# Reading the interface of a DegV minibinder

The starting design is a minibinder of 64 residues that lays two strands alongside strands of its target, a DegV family protein from Mycoplasmopsis cynos. Nothing here is measured: every structure and every effect on binding is a computed prediction.

Target sequence: MRKLGIIIDPFLRLNEQKANELGYKFLPLQVEIDGKTYLDGTDDRLEILKMIDKSERVLSSLPKLETIQRVVNEASKEYSDVIYLGISSNLSGTAGAIRTMATELGNVYIMENHLIGDQITRTAEYLKNLYENHNYTIDQLYEELNWINESVMNLIVPEKIDYMIKGGRLSGLKKFVLTKISMLPILSYEEDGSVKPKHLKRSVSKAVSKAIESIVEFCQSKAEHIDKDSKQKFVITFIHGIHWRN

Starting binder: VPVVVDVVDAVDDDSLSLFLGGKFLIINAMLVPDDDDDDDDDDDKDLKKILYKYLNKIYKSFFS

Predicted structure:
């Protein structure tokens, strides 16, 4: 029976142990804090968060190339086909590194997406089922992913933007820091895999209100085009990182 | 169209906290197949009211 290997990274919202229990391969991101490197998803995340809160310099980066090579090679040997369903090429060099290795392997594919959290898990399980139980080809999985990517919206309301600029992954926000704007952007994880500012609001409360309005508009627009017989639903998730400062 | 709303504390799922590096709120939506056992379905006609209900729960717990 054909088996689909799935490689993911921290956007799944799981650590390495939990990802492996689901049958996924995991690529931890690197986090450099004041000159020392730690692994997101492998090292103790609570301790990393405490160090980030106290630090002057935080930089995140793609997984170590040797780790990517090992994981990709092992997955390619273990599974019939392998897909990478993780952080977009616009936010990390991870996909680019995998693509280079995939050229030599022949059964490793990049599944570009703009999914966050449980959207990744739902998608991974959906594609795996179609491949393993319904004999979908990789090309058919890409077609399904295109539909999925059109069917999601991700809005991020940060309380502070200075920290996100320090991390380096959201470099498009440097303009707001340099201009010293006393306003907060609503960030959107776009279908092309980029994160872009959408709106400027004077408070977190107003930014959240606008984000809710945008989600409502997205869902209403999609609902207008849903076949009444298709049996679909919206899953809307609030994800918050309020508690980590202690 | 039925709607399900979830609330997730990222401290229990730290990877997003490290990536975003601070206090944040993500609001997302995904259109998925509906299962047969949706006893708690809400209608998207009241979606704005529903989302503010969940937002108020978050604010009472975490924002003064």
């Amino acid at each position: 029976m054909r088996k689909l290997g799935i490689i993911i990274d921290p956007f799944l919202r799981l650590n390495e142990q939990k990802a492996n229990e689901l049958g996924y391969k995991f690529l931890p991101l690197q986090v450099e804090i004041d000159g020392k490197t730690y692994l997101d998803g492998t090292d103790d995340r609570l301790e990393i968060l405490k160090m980030i809160d106290k630090s002057e310099r935080v930089l995140s980066s793609l997984p170590k190339l040797e780790t990517i090579q090992r994981v990709v090679n092992e997955a390619s040997k273990e599974y019939s086909d392998v897909i990478y369903l993780g952080i977009s090429s616009n936010l990390s060099g991870t996909a680019g590194a995998i693509r280079t290795m995939a050229t030599e392997l022949g059964n490793v594919y990049i599944m570009e997406n703009h999914l966050i959290g449980d959207q990744i898990t739902r998608t991974a399980e959906y594609l795996k089922n179609l491949y393993e139980n319904h004999n979908y080809t990789i090309d058919q999985l890409y077609e399904e992913l295109n539909w999925i990517n059109e069917s999601v919206m991700n809005l991020i309301v940060p309380e502070k933007i200075d920290y996100m600029i320090k991390g380096g992954r959201l470099s498009g926000l440097k303009k707001f820091v340099l201009t010293k704007i006393s306003m907060l952007p609503i960030l959107s994880y776009e279908e092309d895999g980029s994160v872009k500012p959408k709106h400027l609001k004077r408070s977190v409360s107003k930014a959240v209100s606008k984000a809710i309005e945008s989600i409502v508009e997205f869902c209403q627009s999609k609902a207008e085009h849903i076949d009444k017989d298709s049996k679909q639903k919206f899953v809307i998730t609030f994800i918050h990182g309020i508690h980590w400062r202690n | 169209v039925p709607v399900v709303v979830d609330v997730v504390d990222a401290v229990d799922d730290d990877s997003l906290s490290l990536f975003l590096g601070g206090k944040f709120l993500i609001i997302n939506a995904m259109l998925v197949p509906d299962d047969d056992d949706d006893d708690d379905d809400d209608d998207d006609k009241d979606l704005k009211k529903i989302l503010y209900k969940y937002l108020n729960k978050i604010y009472k717990s975490f924002f003064s």

The binder's first strand forms backbone hydrogen bonds along target Phe234 to His240. Its second runs between that stretch and target Ser151 to Val157. The loop joining them reaches target Phe11, Arg45 and Met164, while a helix covers target Val208, Ile212 and Phe238. Each new design is made from the best design so far and compared with it.

## The loop, the strands and the helix

Q: How would you summarise the predicted effect of Asp14 to Glu on binding?

A: Essentially unaltered, so Asp14 stays. This loop residue rests against target Arg45, which the longer glutamate only grazes. The charge is the same, and the exact contact seems to matter little.

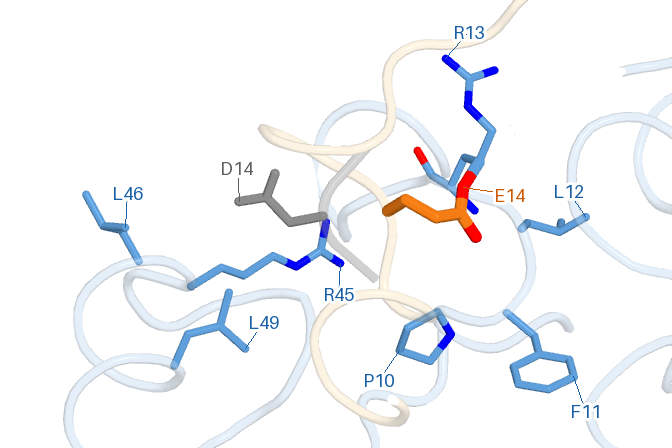
Asp14 to Glu near target Arg45, with the old side chain gray, the new one orange and target residues blue. These views use one predicted model apiece and draw its polar contacts as dashes; the text counts only contacts that most of the models share.

Q: If you tried Val5 to Tyr, what would you anticipate?

A: A predicted decline, and we keep valine. In the first strand it touches target Phe238; tyrosine meets Phe234 instead, and binder Val1 loses several contacts. The large ring may push the strand's tip out of place.

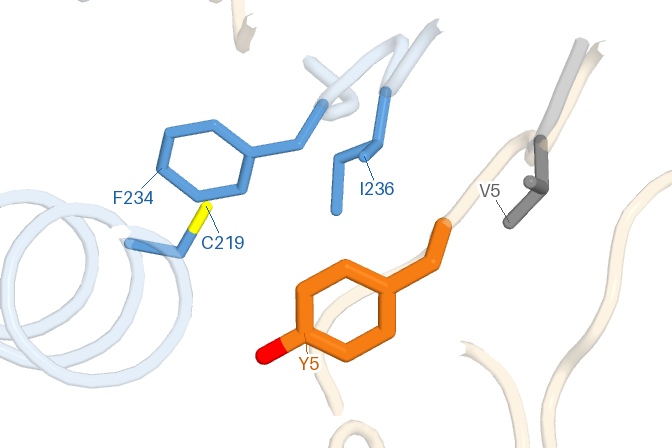
Val5 to Tyr near target Phe234 and Ile236, with the old binder laid onto the new pose.

Q: Do Leu20 to Pro, Phe24 to Tyr, Leu25 to Ile and Tyr54 to Ile make the binder stickier?

A: No, it is predicted to be less sticky, and all are dropped. In the second strand, positions 24 and 25 keep their backbone bonds but lose contact with target Ile239 and Phe238, respectively, among others. Loop residue Pro20 leaves target Ile156, while helix residue Ile54 still meets Phe238. Lost hydrophobic packing is plausible, though no single substitution can be blamed.

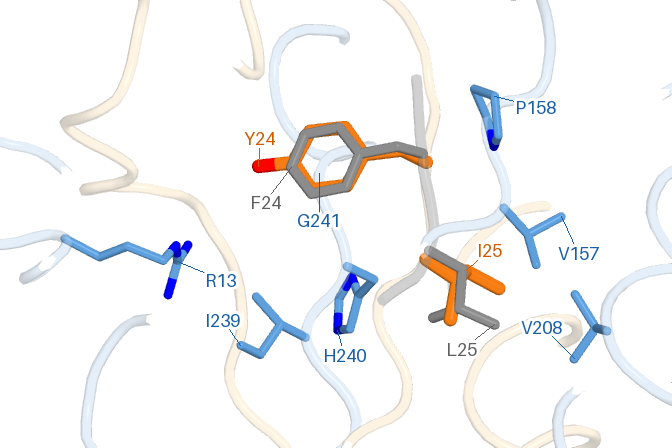
Leu25 to Ile and Phe24 to Tyr near target Val208, Ile239 and His240.

Q: Does Lys48 to Phe improve recognition of the target?

A: No, predicted recognition worsens, so lysine remains. On the helix it only brushes target Glu213 and Val216, whereas phenylalanine lies against both and Ile212. Removing a positive charge beside a glutamate may cost more than the packing gains.

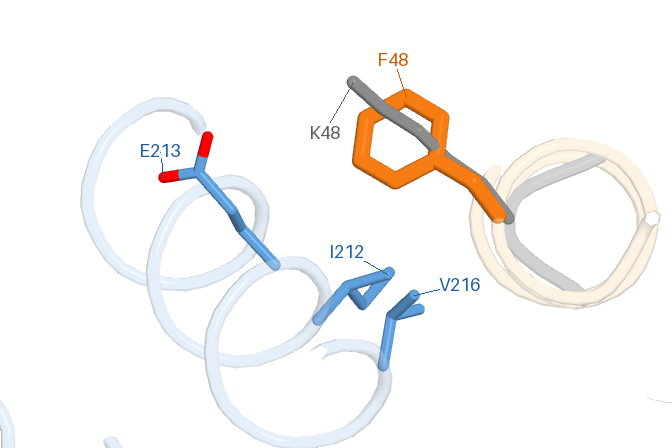
Lys48 to Phe beside target Ile212, Glu213 and Val216.

Q: Suppose we introduce Leu16 to Phe, Phe19 to Trp, Ile27 to Arg and Ile58 to Val. What happens to binding?

A: Predicted binding falls sharply, and the design is discarded. No reliable pose emerges, so we know only the old contacts: loop residues 16 and 19 touch target Phe11, and helix residue 58 touches Phe238. Strand residue Ile27 sits among target Ala211, Ile212, Ile215 and Phe238. Burying arginine there is a likely problem, but is not tested alone.

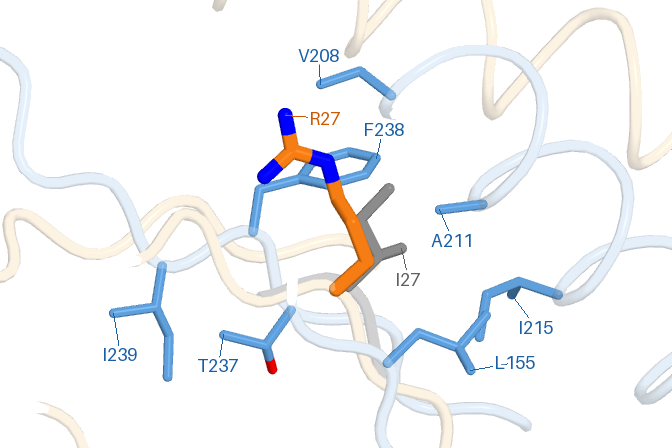
Ile27 to Arg amid target Ala211, Ile215 and Phe238.

## Around the second strand

Q: What is the predicted consequence of Ile26 to Leu?

A: Binding is about the same, and isoleucine stays. Both side chains touch target Ile116, Ile156 and Ile239, and the backbone bond to Ile239 survives. This hydrophobic site apparently accepts either branching pattern.

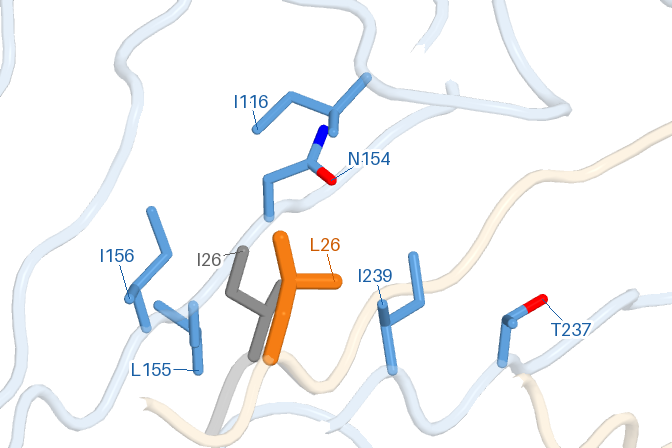
Ile26 to Leu among target Ile116, Ile156 and Ile239.

Q: What would you expect from Lys23 to Arg?

A: Essentially no predicted change, so we keep lysine. At the loop's end, arginine retains the backbone bond to target Glu159, adding a salt bridge to it and a hydrogen bond to Tyr163. Binder Phe24 meanwhile loses some packing, which may offset those gains.

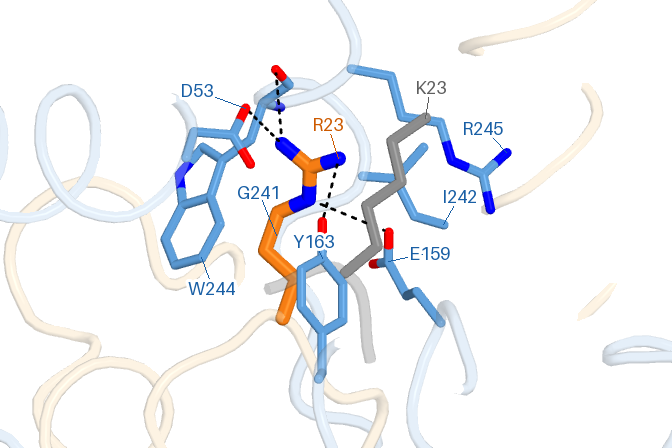
Lys23 to Arg near target Glu159, Tyr163 and Trp244.

## The strand ends and the loop

Q: Is the binder stickier with Val3 to Glu, Ser15 to Arg, Phe24 to Tyr and Asp34 to Tyr?

A: No, it is modelled as less sticky, and none is kept. Arg15 gains a salt bridge to target Asp40, Tyr24 loses its backbone bond to Gly241, and Tyr34 preserves the old contacts. Glu3 gives up valine's hold on target Phe234 and Ile236. A charge probably suits that greasy patch poorly, although the effects cannot be separated.

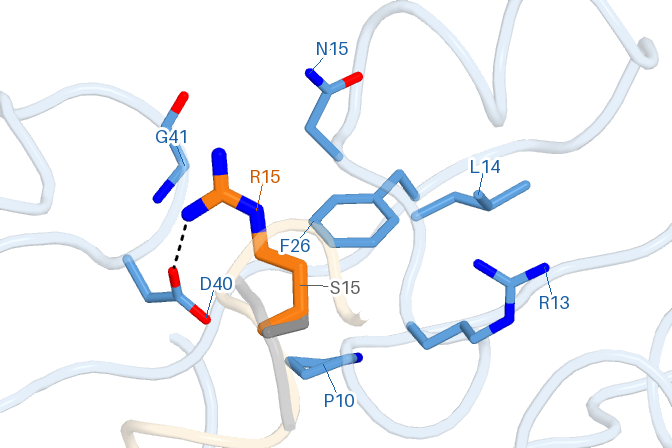
Ser15 to Arg near target Pro10, Arg13, Asn15 and Asp40.

Q: Does Asp6 to Ser improve recognition?

A: No, predicted recognition is unaffected, and aspartate stays. Serine adds a hydrogen bond to target Thr237, while the strand's backbone bonds to Ile236 and Phe238 persist. The added bond may merely replace one with water.

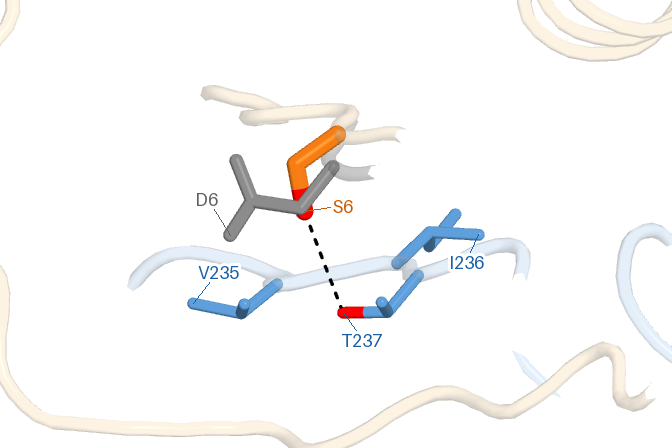
Asp6 to Ser beside target Ile236 and Thr237.

Q: Now take Leu18 to Pro. What happens to binding?

A: Predicted binding increases, making this the best design so far. Leucine touches target Asp40, Arg45, Ile48 and Leu49; proline keeps Asp40 and picks up Val31. The backbones of binder Asp14 and Leu16 now hydrogen-bond to target Arg45. Proline restricts backbone motion, so it may settle the loop into a better-fitting shape.

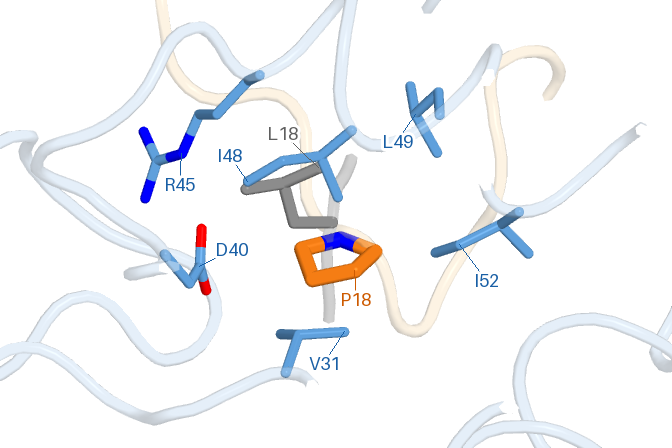
Leu18 to Pro near target Val31, Asp40 and Arg45.

## The helix and the loop

Q: How would you sum up Lys48 to Arg?

A: Predicted binding is about unaltered, so lysine remains. In the current pose it already forms a salt bridge with target Glu213. Arginine keeps that and adds contact with Val216. Either positive side chain seems to serve, unlike phenylalanine.

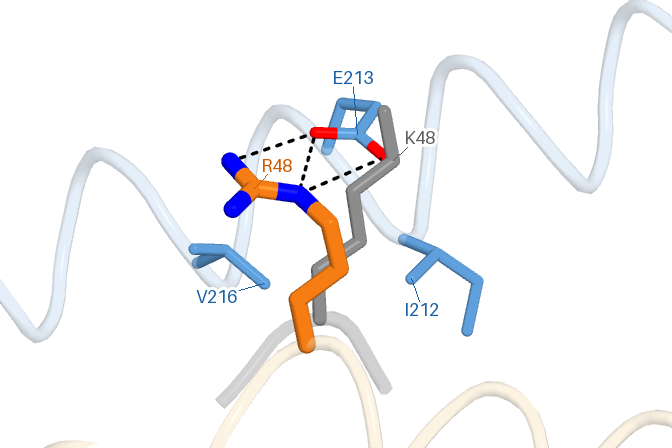
Lys48 to Arg beside target Glu213 and Val216.

Q: What would you anticipate from Ser17 to Thr, Phe19 to Leu, Lys23 to Phe and Leu25 to Arg?

A: A steep predicted decline, and all are dropped. Thr17 gains a hydrogen bond to target Asp40 and Phe23 finds new neighbours, but Leu19 loses target Ser60 and Arg169. Arg25 trades contact with target Val208, Phe238 and His240 for a salt bridge to Glu159. Uncovering that largely hydrophobic site may contribute.

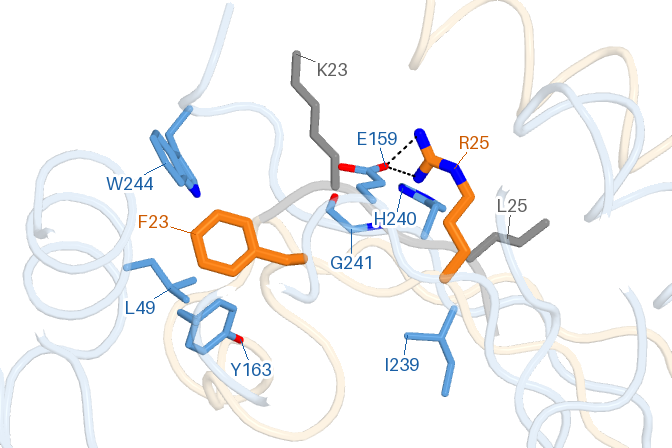
Lys23 to Phe and Leu25 to Arg near target Glu159, Tyr163 and His240.

Q: Does Lys23 to Trp make the binder stickier?

A: No, it is predicted to be about equally sticky, and lysine stays. Tryptophan leaves target Glu159, backbone bond included, for Ile156, Ile239 and His240. New hydrophobic contact may balance the loss.

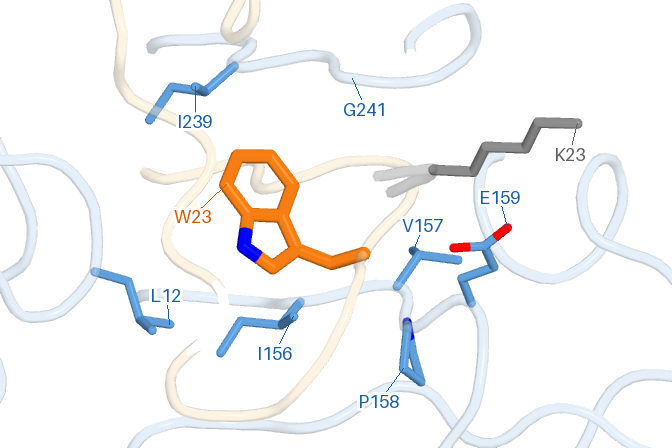
Lys23 to Trp near target Ile156, Glu159 and Ile239, with the old binder laid onto the new pose.

Q: Do Val11 to Phe, Gly21 to Leu, Tyr52 to Phe and Leu55 to Tyr improve recognition?

A: No, predicted recognition worsens, so none is kept. In the loop, Phe11 shifts from target Ile242 to His243 and Trp244, and Leu21 reaches Met164. On the helix, Phe52 lacks the hydroxyl that bonded to target Ser209, and Tyr55 loses Ile212 and Phe238. A looser helix is one possible explanation.

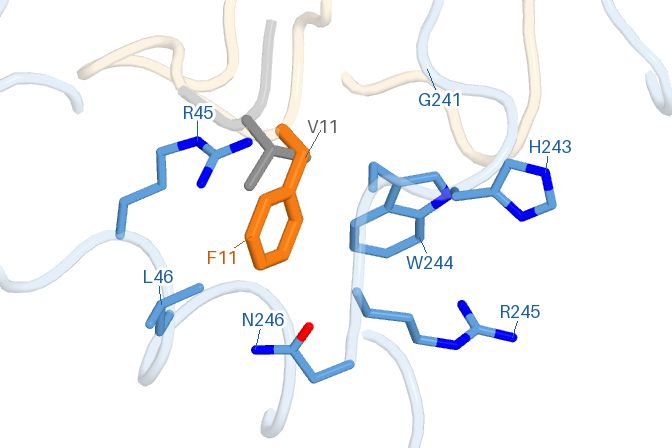
Val11 to Phe near target Arg45, His243 and Trp244.

Q: Suppose we introduce Leu20 to Phe. What happens?

A: Predicted binding decreases, and leucine stays. Both touch target Leu12, Ile156 and Met164, so those contacts do not explain it. Neighbouring binder Phe19 loses its backbone bond to Met164, suggesting that the ring displaces the loop.

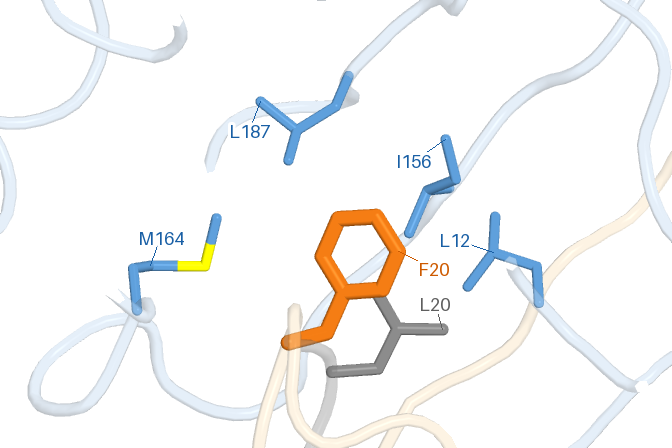
Leu20 to Phe among target Leu12, Ile156 and Met164.

## The helix and the strands

Q: What is the predicted consequence of Asp44 to Ile?

A: Enhanced binding, and this becomes the best design so far. Aspartate, at the start of the helix, makes no lasting contact. Isoleucine nestles against target Cys219, Gln220 and Phe234, probably extending the helix's hydrophobic face.

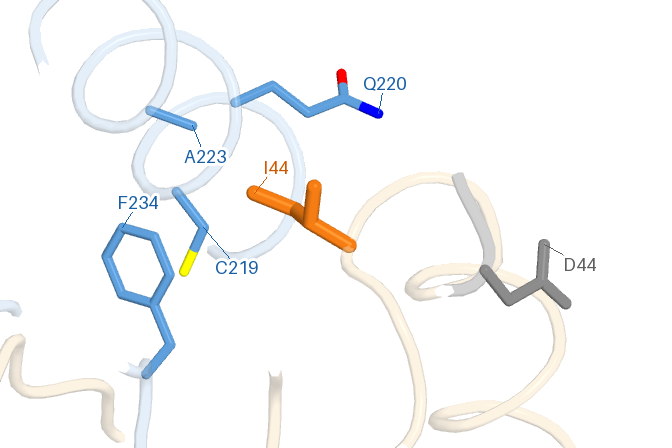
Asp44 to Ile near target Cys219, Gln220 and Phe234, with the old binder laid onto the new pose.

Q: What would you expect from Pro2 to Lys, Asp6 to Lys, Lys48 to Arg and Leu55 to Trp?

A: A predicted improvement, and all four are carried forward. Lys2 keeps the backbone bond to target Phe234, and Lys6 adds a salt bridge to Asp118. Arg48 pairs with target Glu213, which lysine was no longer doing. Trp55 reaches target Phe238 as well as Val208 and Ile212. Charge pairing and fuller packing may both help, but no substitution earns sole credit; Arg48 alone was neutral earlier.

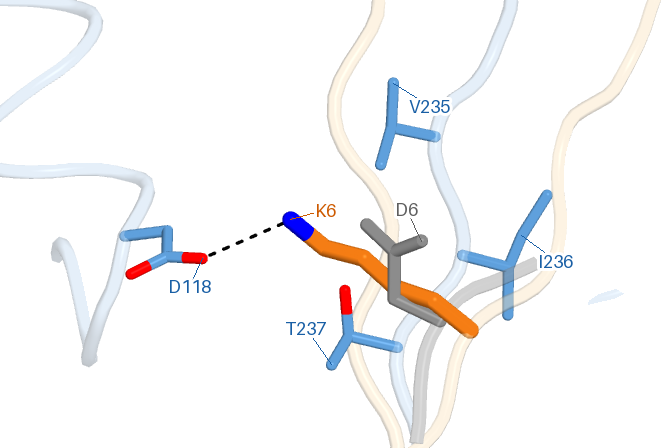
Asp6 to Lys near target Asp118 and Thr237.

Q: Do Leu25 to Lys, Asp34 to Phe, Arg48 to Lys and Phe63 to Leu make the binder stickier?

A: No, it is predicted to be less sticky, and all are dropped. Lys25 pairs with target Glu159 but puts a charged side chain beside Val208 and Phe238. Phe34 abandons target Lys231 to Lys233 for Tyr126, and Lys48 loses the Glu213 salt bridge. At the helix's end, Leu63 lets go of target Val204, Trp244 and Arg245. These losses may add up.

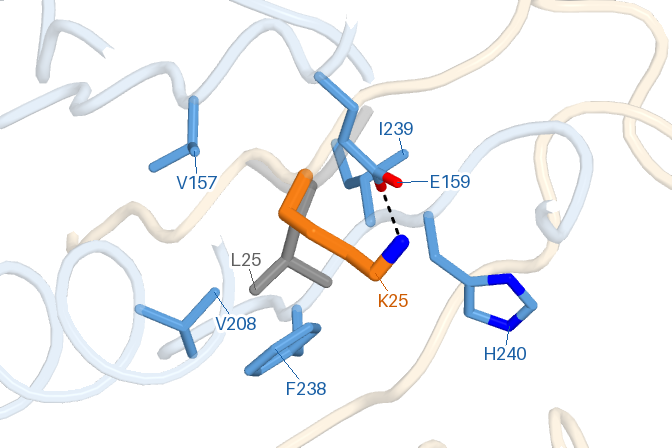
Leu25 to Lys near target Glu159, Val208 and Phe238.

## The whole interface

The best design overall carries Pro2 to Lys, Asp6 to Lys, Leu18 to Pro, Asp44 to Ile, Lys48 to Arg and Leu55 to Trp. Its interface is modelled confidently, and its predicted binding is far better than at the start.

Final binder: VKVVVKVVDAVDDDSLSPFLGGKFLIINAMLVPDDDDDDDDDDIKDLRKILYKYWNKIYKSFFS

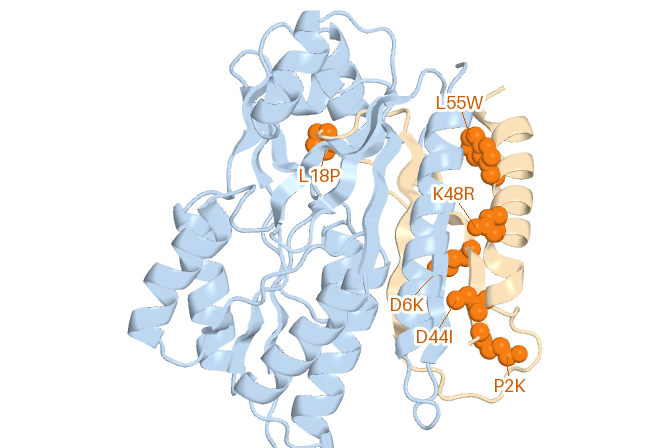
The final complex, with the target pale blue, the binder pale orange and side chains that differ from the start as orange spheres.

The predictions favor two binder strands paired with the target's backbone and lined with hydrophobic side chains at positions 3, 5 and 24 to 27. In the loop, they favor proline at 18 and leucine at 20, while 23 tolerates lysine, arginine or tryptophan. On the helix, they favor isoleucine at 44 against target Cys219 and Phe234, and a positive charge at 48 facing Glu213. Lys6 beside target Asp118 and Trp55 over Phe238 are supported only as part of a group.

They disfavor tyrosine at 5 and phenylalanine at 20 or 48. Charges at 3, 25 and 27 also look worth avoiding, though each was tried only alongside other substitutions. Above all, the predictions favor side chains matched to their surroundings, since an added contact alone often brings no gain.